# Redesigning a minibinder for a pyrroline-5-carboxylate reductase domain protein

The target is a pyrroline-5-carboxylate reductase catalytic N-terminal domain-containing protein from Alphaproteobacteria.

Target sequence: MTYAIIGTGNIASGLARTLAAKHKVLVAGRDADKAEKLVSTVKNASAVAIDEALDTAEIVFLAVPFDAVSELAARYNFDNKIVVDVTNPFKADFSGLTFGYDSSAAEKIAELLPNAHVVKALNTIFAQVYEQGLIFEGRKVPAYVAADDDAAKQEVVTLLADVGFDAVDAGGLLNARYLEPLAYLNVQFGYMLGQGTQIAPAWLSRQPA

Starting binder: GSSSKASFLNALAKMLRKYQKQGKDVSDAFIEAILSVVENDDDDFFGDDDDDDEEEVEELKEELYEILEEFRRRR

In silico complex, binder last:
Amino acid sequence: MTYAIIGTGNIASGLARTLAAKHKVLVAGRDADKAEKLVSTVKNASAVAIDEALDTAEIVFLAVPFDAVSELAARYNFDNKIVVDVTNPFKADFSGLTFGYDSSAAEKIAELLPNAHVVKALNTIFAQVYEQGLIFEGRKVPAYVAADDDAAKQEVVTLLADVGFDAVDAGGLLNARYLEPLAYLNVQFGYMLGQGTQIAPAWLSRQPA
Amino acid sequence: GSSSKASFLNALAKMLRKYQKQGKDVSDAFIEAILSVVENDDDDFFGDDDDDDEEEVEELKEELYEILEEFRRRR
């Protein structure tokens, strides 16, 4: 199956490399040169226009800044796609979230794309984690997946498990309201509190896997 | 005022200067995280830059490199 990534940054690069180990990947972005540069190092990935990516793939990852999504929604057709929201609504000075508590970036994207199946996932994964791999001391990195469409959620959970995550059903899309602050706490630990970016949020359990 | 990259780099520089004043060490993992951000041109993380903050970003990068070298010099 072919998957699309809209975005050309370090998250997009890490995700493309991870998916392309097992699947064909289309990379699209506003800067065609950046998309070509990204795929030049990824064997099963191709750079295409955003329209072509949306025409071809059923699952589309939004690996762009949250602020870029409204223009994409206005210019392109996401109808009937599974759209994976990777974004975080961080303030420009990183002092907190632009909004939250009773709202989320994922819910705002679902409002912008009312005929898509929006799935929140991968917003808690540092780009640098992809560089060293998804196994931390014998444990897979958790990927929390929240969505209201159960079939779309299950397809994303299955895909992320297949490519090496500990994919976790995180309930309905409303839970993006908690995943986005969790991502901000991850940034605080990684950058502000001195732990570095080879970390991931996980729940301790007394019960072995 | 500044772009999100300039704002983030400035926040990192202030935090590292605070650690220096406190005599705190920083881990190799933390140094690598800072270097990754300093070298990152990623529009996806920082949003769109404009031309008027390019000098500010470069000045902040140089400041961060200097601070990190000071930490490396410490025993």

All structures and binding effects described here are computer predictions, not laboratory measurements.

## Phenylalanine 30 to histidine

Q: What does a polar ring do in the binder's second helix?

A: It is predicted to boost binding greatly, and becomes the working design. The starting binder has no reliable placement, whereas His30 hydrogen-bonds to the backbone of target Tyr191 and rests against Gly194. Phenylalanine's ring cannot make that bond, which may anchor the helix.

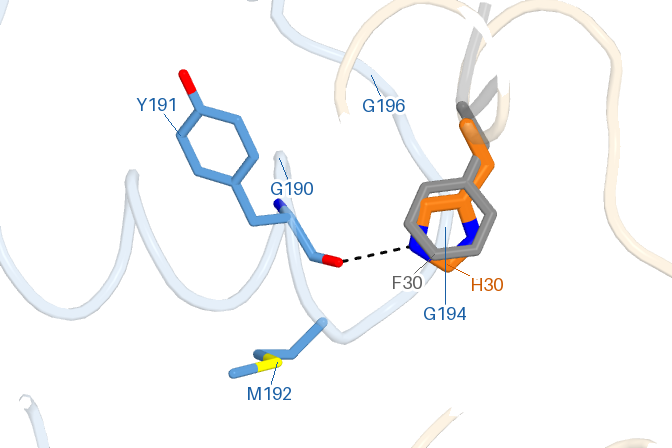
Phenylalanine 30 to histidine, with the old side chain gray, the new one orange, and target residues including Tyr191 and Gly194 blue. Throughout, dashed lines are the polar contacts of just the one model drawn; some don't hold up in repeat predictions, and the text doesn't count them.

## Aspartate 25 to glutamate

Q: Does a longer acid matter in this binder loop?

A: Predicted binding is essentially unchanged, so the change is dropped. Neither acid makes lasting contact with the target.

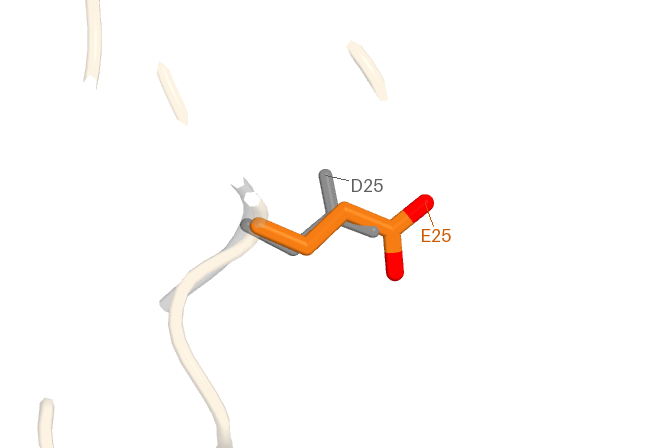
Aspartate 25 to glutamate, with no target residue nearby.

## Phenylalanine 8 to glycine, alanine 33 to serine, serine 36 to asparagine, aspartate 44 to proline

Q: What if two helices and a loop change together?

A: The variant badly underperforms in silico and cannot be placed reliably. Glycine removes a ring that lay against target Phe94, Tyr191 and Met192, while proline replaces a hydrogen-bond partner of the target backbone at Gly9, Ile11 and Ala12. Either loss could matter.

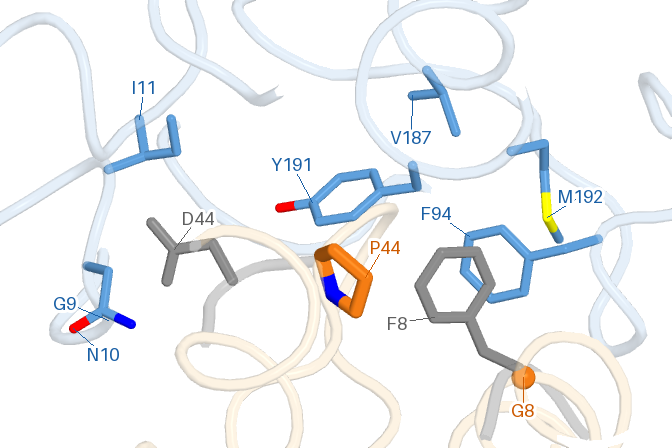
Aspartate 44 to proline and phenylalanine 8 to glycine, overlaid on the earlier pose near target Gly9 and Phe94.

## Histidine 30 to methionine, aspartate 43 to serine, glycine 47 to methionine, aspartate 48 to tryptophan

Q: How do a less polar second helix and loop fare?

A: They are expected to reduce affinity. Met30 touches target Met192 and Gly194 but lacks histidine's hydrogen bond, and Trp48 gives up a salt bridge to target Lys34. The binder shifts, and Met47's new packing on target Val64 and Pro65 apparently cannot compensate.

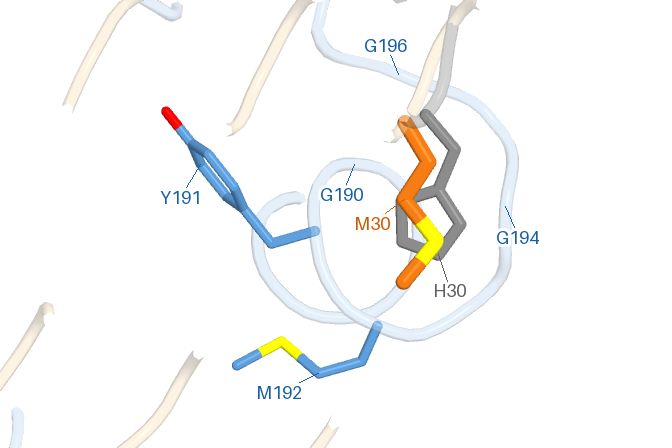
Histidine 30 to methionine beside target Tyr191, Met192 and Gly194.

## Tyrosine 19 to phenylalanine, serine 27 to proline, asparagine 40 to histidine, phenylalanine 46 to leucine

Q: What comes of changing the first helix and the loops?

A: The variant is less likely to bind, by the model, and its placement is uncertain. Possible causes include removing Ser27's hydrogen bond to the backbone of target Gly194 and the ring that met target Phe94.

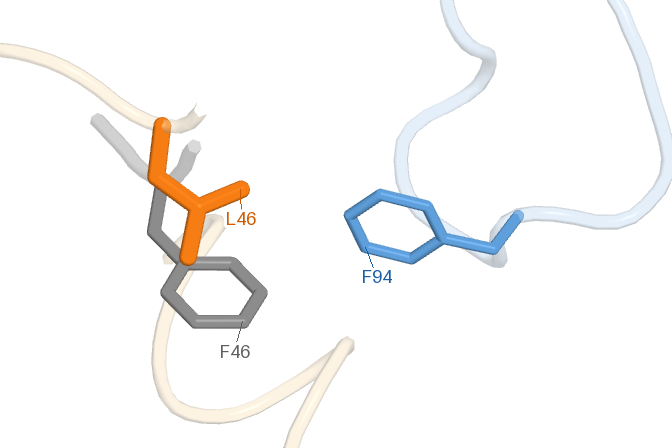
Phenylalanine 46 to leucine beside target Phe94.

## Aspartate 43 to glutamate

Q: Does an extra carbon matter at this loop position?

A: It is expected to enhance affinity, and joins the working design. Aspartate only leaned on target Asn10. Glutamate hydrogen-bonds to target Thr8 and the Gly9 backbone and forms a salt bridge with Lys34, probably thanks to its longer reach.

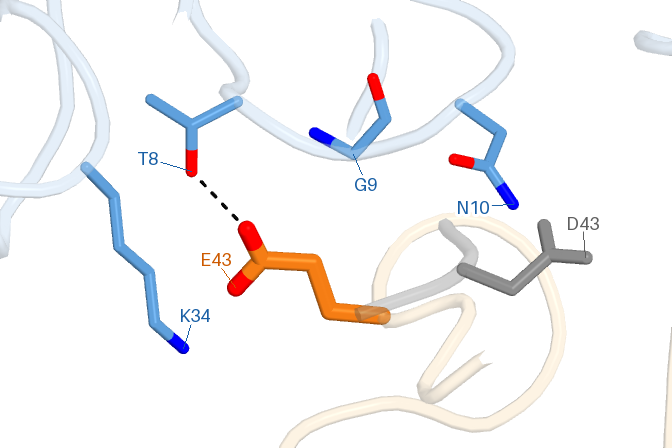
Aspartate 43 to glutamate among target Thr8, Gly9, Asn10 and Lys34.

## Valine 37 to leucine

Q: How does a larger hydrophobic residue suit the second helix?

A: It is predicted to diminish binding sharply. Both residues touch target Tyr191, but binder Ser4 and Glu43 lose hydrogen bonds to the target backbone. The extra bulk may nudge the binder out of position.

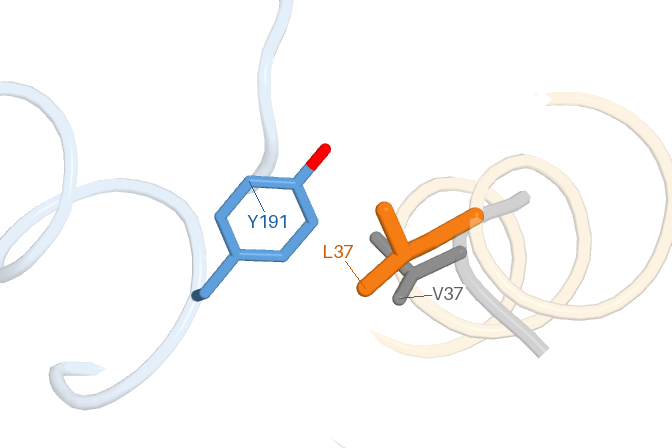
Valine 37 to leucine against target Tyr191.

## Leucine 12 to tyrosine

Q: What does an aromatic ring do here in the first helix?

A: The model finds binding far less likely, with no dependable pose. Leucine nestled against target Tyr191 and Met192, where tyrosine may be too large or too polar.

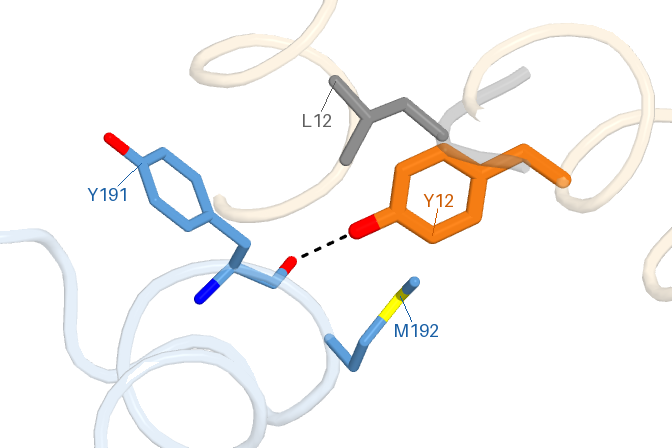
Leucine 12 to tyrosine near target Tyr191 and Met192.

## Phenylalanine 8 to threonine, alanine 11 to proline, alanine 33 to lysine, asparagine 40 to proline

Q: How do these helix and loop changes combine?

A: They underperform severely in silico, leaving the placement unresolved. Binder Phe8's hydrophobic ring is gone, proline may distort the first helix, and lysine may crowd the spot where alanine met target Tyr191 and Gly196.

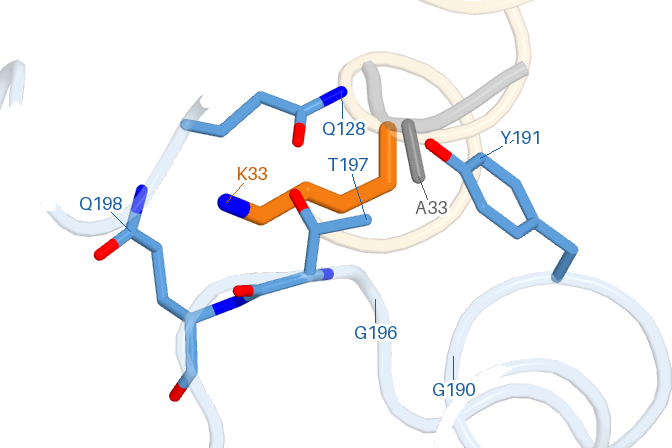
Alanine 33 to lysine, overlaid on the earlier pose near target Tyr191 and Gly196.

## Alanine 29 to tyrosine, phenylalanine 45 to leucine, glycine 47 to isoleucine, aspartate 48 to tyrosine

Q: What follows from these changes to the second helix and its loop?

A: Expected affinity falls steeply. Leu45 keeps target Phe94 but loses Phe90 and Val187, and Tyr48 forfeits the salt bridge that aspartate makes with target Arg30 in the working design. These losses may outweigh Ile47's new contact with target Asp67.

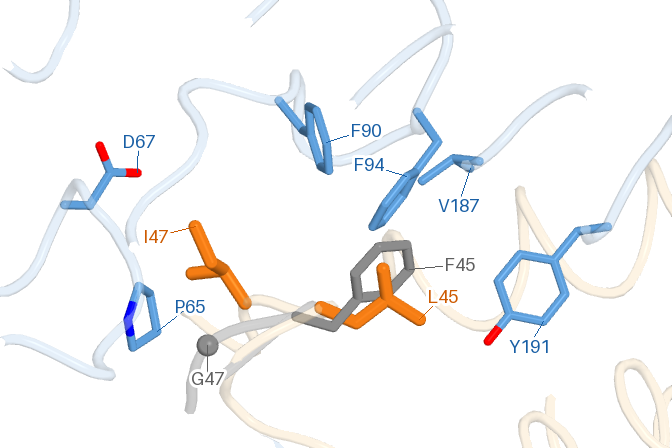
Phenylalanine 45 to leucine and glycine 47 to isoleucine near target Asp67, Phe90 and Phe94.

## Serine 4 to proline

Q: What does proline do at the start of the first helix?

A: Modelled binding holds about level, so serine stays. Proline still touches target Ala92 but loses the hydrogen bond to its backbone, suggesting that bond is dispensable.

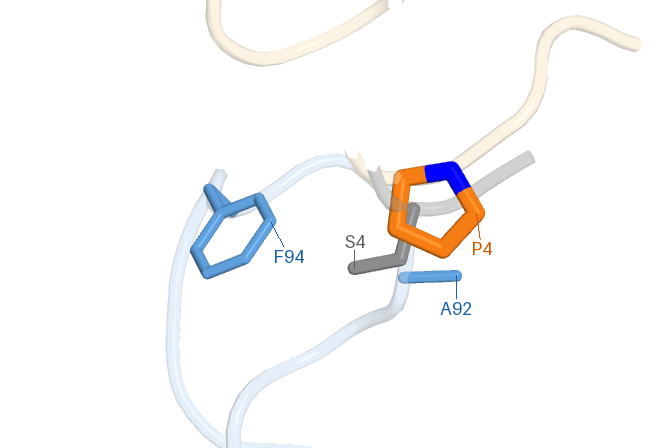
Serine 4 to proline beside target Ala92 and Phe94.

## Phenylalanine 8 to methionine

Q: Can a flexible chain replace this first-helix ring?

A: The change is predicted to diminish binding. Methionine retains target Phe94 and Tyr191 but misses Val187 and Met192, and the binder's loop contacts rearrange. A broad ring seems to cover this hydrophobic patch better.

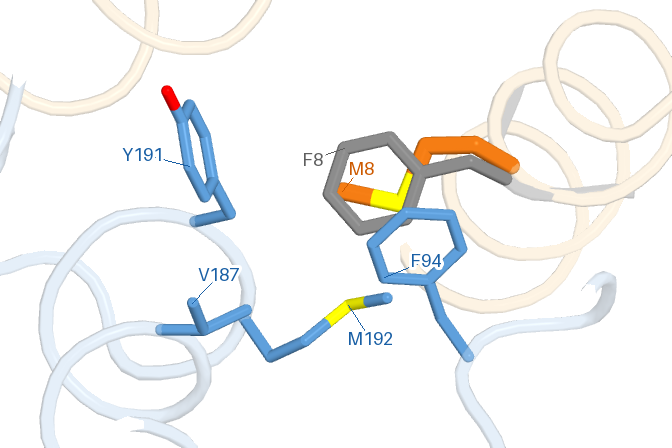
Phenylalanine 8 to methionine among target Phe94, Val187, Tyr191 and Met192.

## Methionine 15 to valine, histidine 30 to glutamine, alanine 33 to tryptophan, glutamate 43 to leucine

Q: What happens when these helix and loop residues are swapped?

A: Binding becomes much less likely, by the model, and no trustworthy pose emerges. Leucine cannot reproduce Glu43's polar contacts, and tryptophan may collide with target Tyr191 and Gly196, though the individual effects cannot be separated.

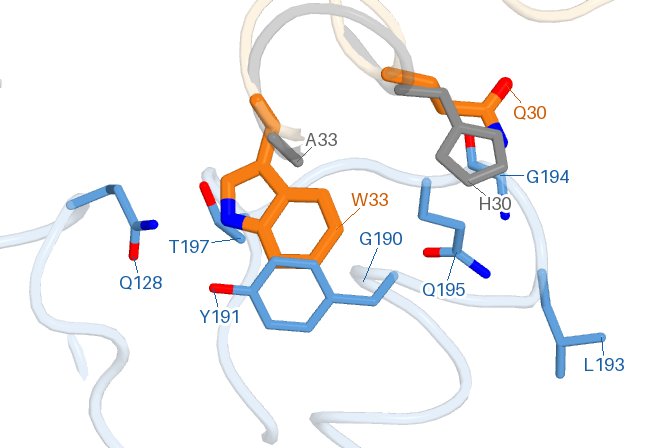
Alanine 33 to tryptophan and histidine 30 to glutamine, overlaid on the earlier pose near target Tyr191 and Gly194.

## Serine 7 to glutamate, serine 36 to aspartate, glutamate 43 to glutamine, phenylalanine 46 to valine

Q: What if the helices gain charge while the loop sheds some?

A: The variant is expected to reduce affinity greatly. Glu7 gains a hydrogen bond to the backbone of target Asp93, and Val46 still meets target Phe94. Neutral Gln43, however, loses target Thr8, Gly9 and Lys34, making it a plausible cause.

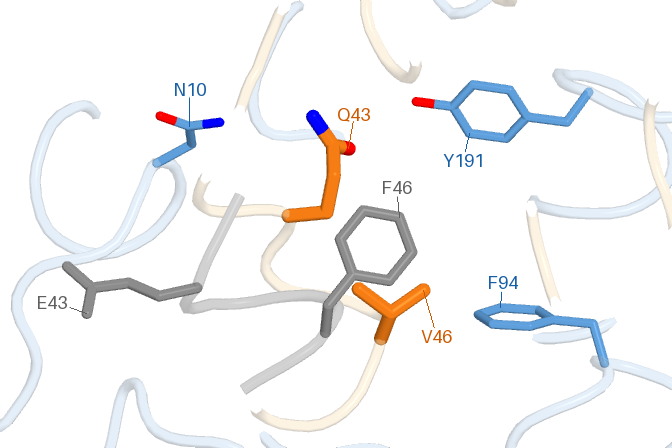
Glutamate 43 to glutamine and phenylalanine 46 to valine near target Asn10 and Phe94, with the old binder overlaid on the new pose.

## Serine 4 to proline, leucine 12 to isoleucine, methionine 15 to valine, serine 36 to aspartate

Q: How does this set of helix changes fare?

A: It outperforms the working design in silico and replaces it. Ile12 and Val15 keep their contacts around target Met192, which binder Ala11 now also rests against, and Asp36 preserves the hydrogen bond to target Gln128. Compact branched residues may seat the first helix more closely, but no single change can be credited.

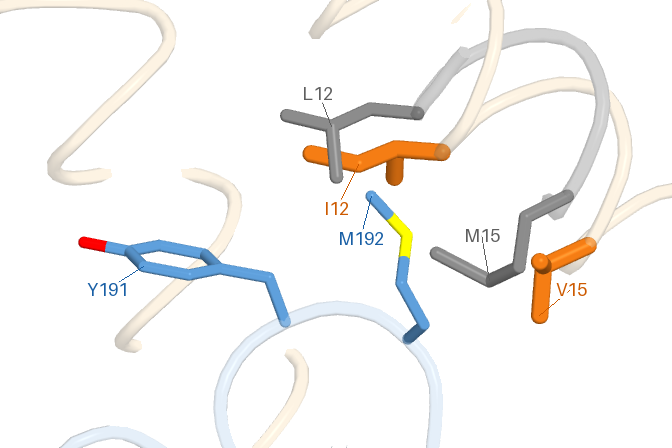
Leucine 12 to isoleucine and methionine 15 to valine against target Tyr191 and Met192.

## Phenylalanine 8 to histidine, alanine 11 to methionine, tyrosine 19 to lysine, phenylalanine 45 to tyrosine

Q: What do these first-helix and loop changes do?

A: Predicted binding drops sharply, with no convincing placement. Both phenylalanines lay against target Phe94 and Val187, an oily surface that probably suits polar rings less well.

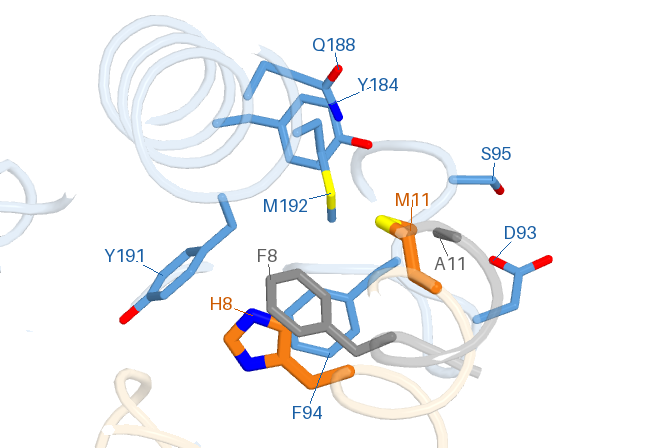
Phenylalanine 8 to histidine and alanine 11 to methionine near target Phe94, Tyr191 and Met192.

## Serine 2 to methionine, alanine 11 to leucine, aspartate 49 to glutamate, glutamate 62 to alanine

Q: What about changes scattered along the binder?

A: Together they are predicted to boost binding, and all are kept. In the first helix, Leu11 spans target Phe94 and Met192, where alanine reached only Met192. That may explain the gain, although the other changes, which make no persistent target contact, could contribute indirectly.

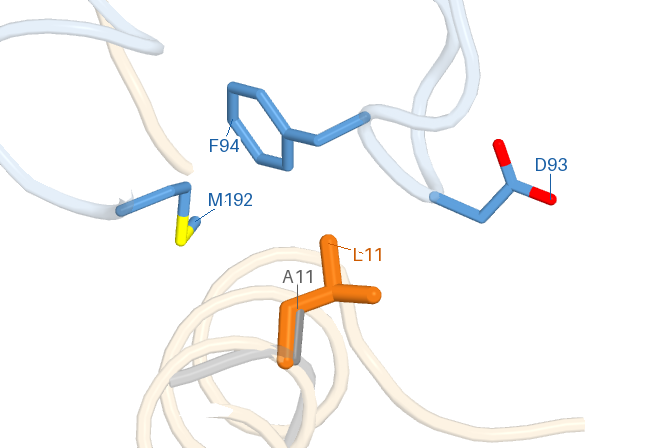
Alanine 11 to leucine beside target Asp93, Phe94 and Met192.

## What this target wants

That last variant is the best overall, far outperforming the start in silico, and its interface is predicted with confidence.

Final binder: GMSPKASFLNLIAKVLRKYQKQGKDVSDAHIEAILDVVENDDEDFFGDEDDDDEEEVEELKAELYEILEEFRRRR

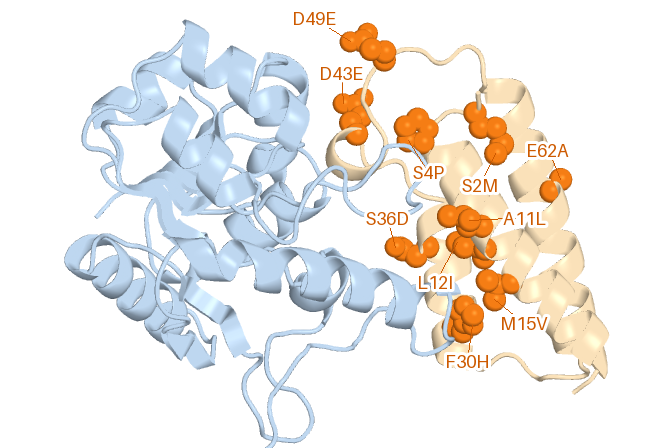
The final complex, with the target pale blue, the binder pale orange and side chains that differ from the start as orange spheres.

The predictions favor hydrophobic cover for target Phe90, Phe94, Val187, Tyr191 and Met192. The binder supplies it with phenylalanines at 8, 45 and 46 and aliphatic residues at 11, 12 and 15, while small Ala33 and Val37 fit against target Tyr191.

Around that patch, they favor polar anchors. Single changes support binder His30, bonded to the backbone of target Tyr191, and Glu43, paired with target Lys34. Binder Ser27 and Asp36 add hydrogen bonds to target Gly194 and Gln128.

They disfavor trading binder Phe8's ring for a flexible chain and adding bulk at 12 or 37. Less directly, combined changes also argue against large residues at 33, neutral ones at 43, and prolines in mid-helix or in the contacting loops.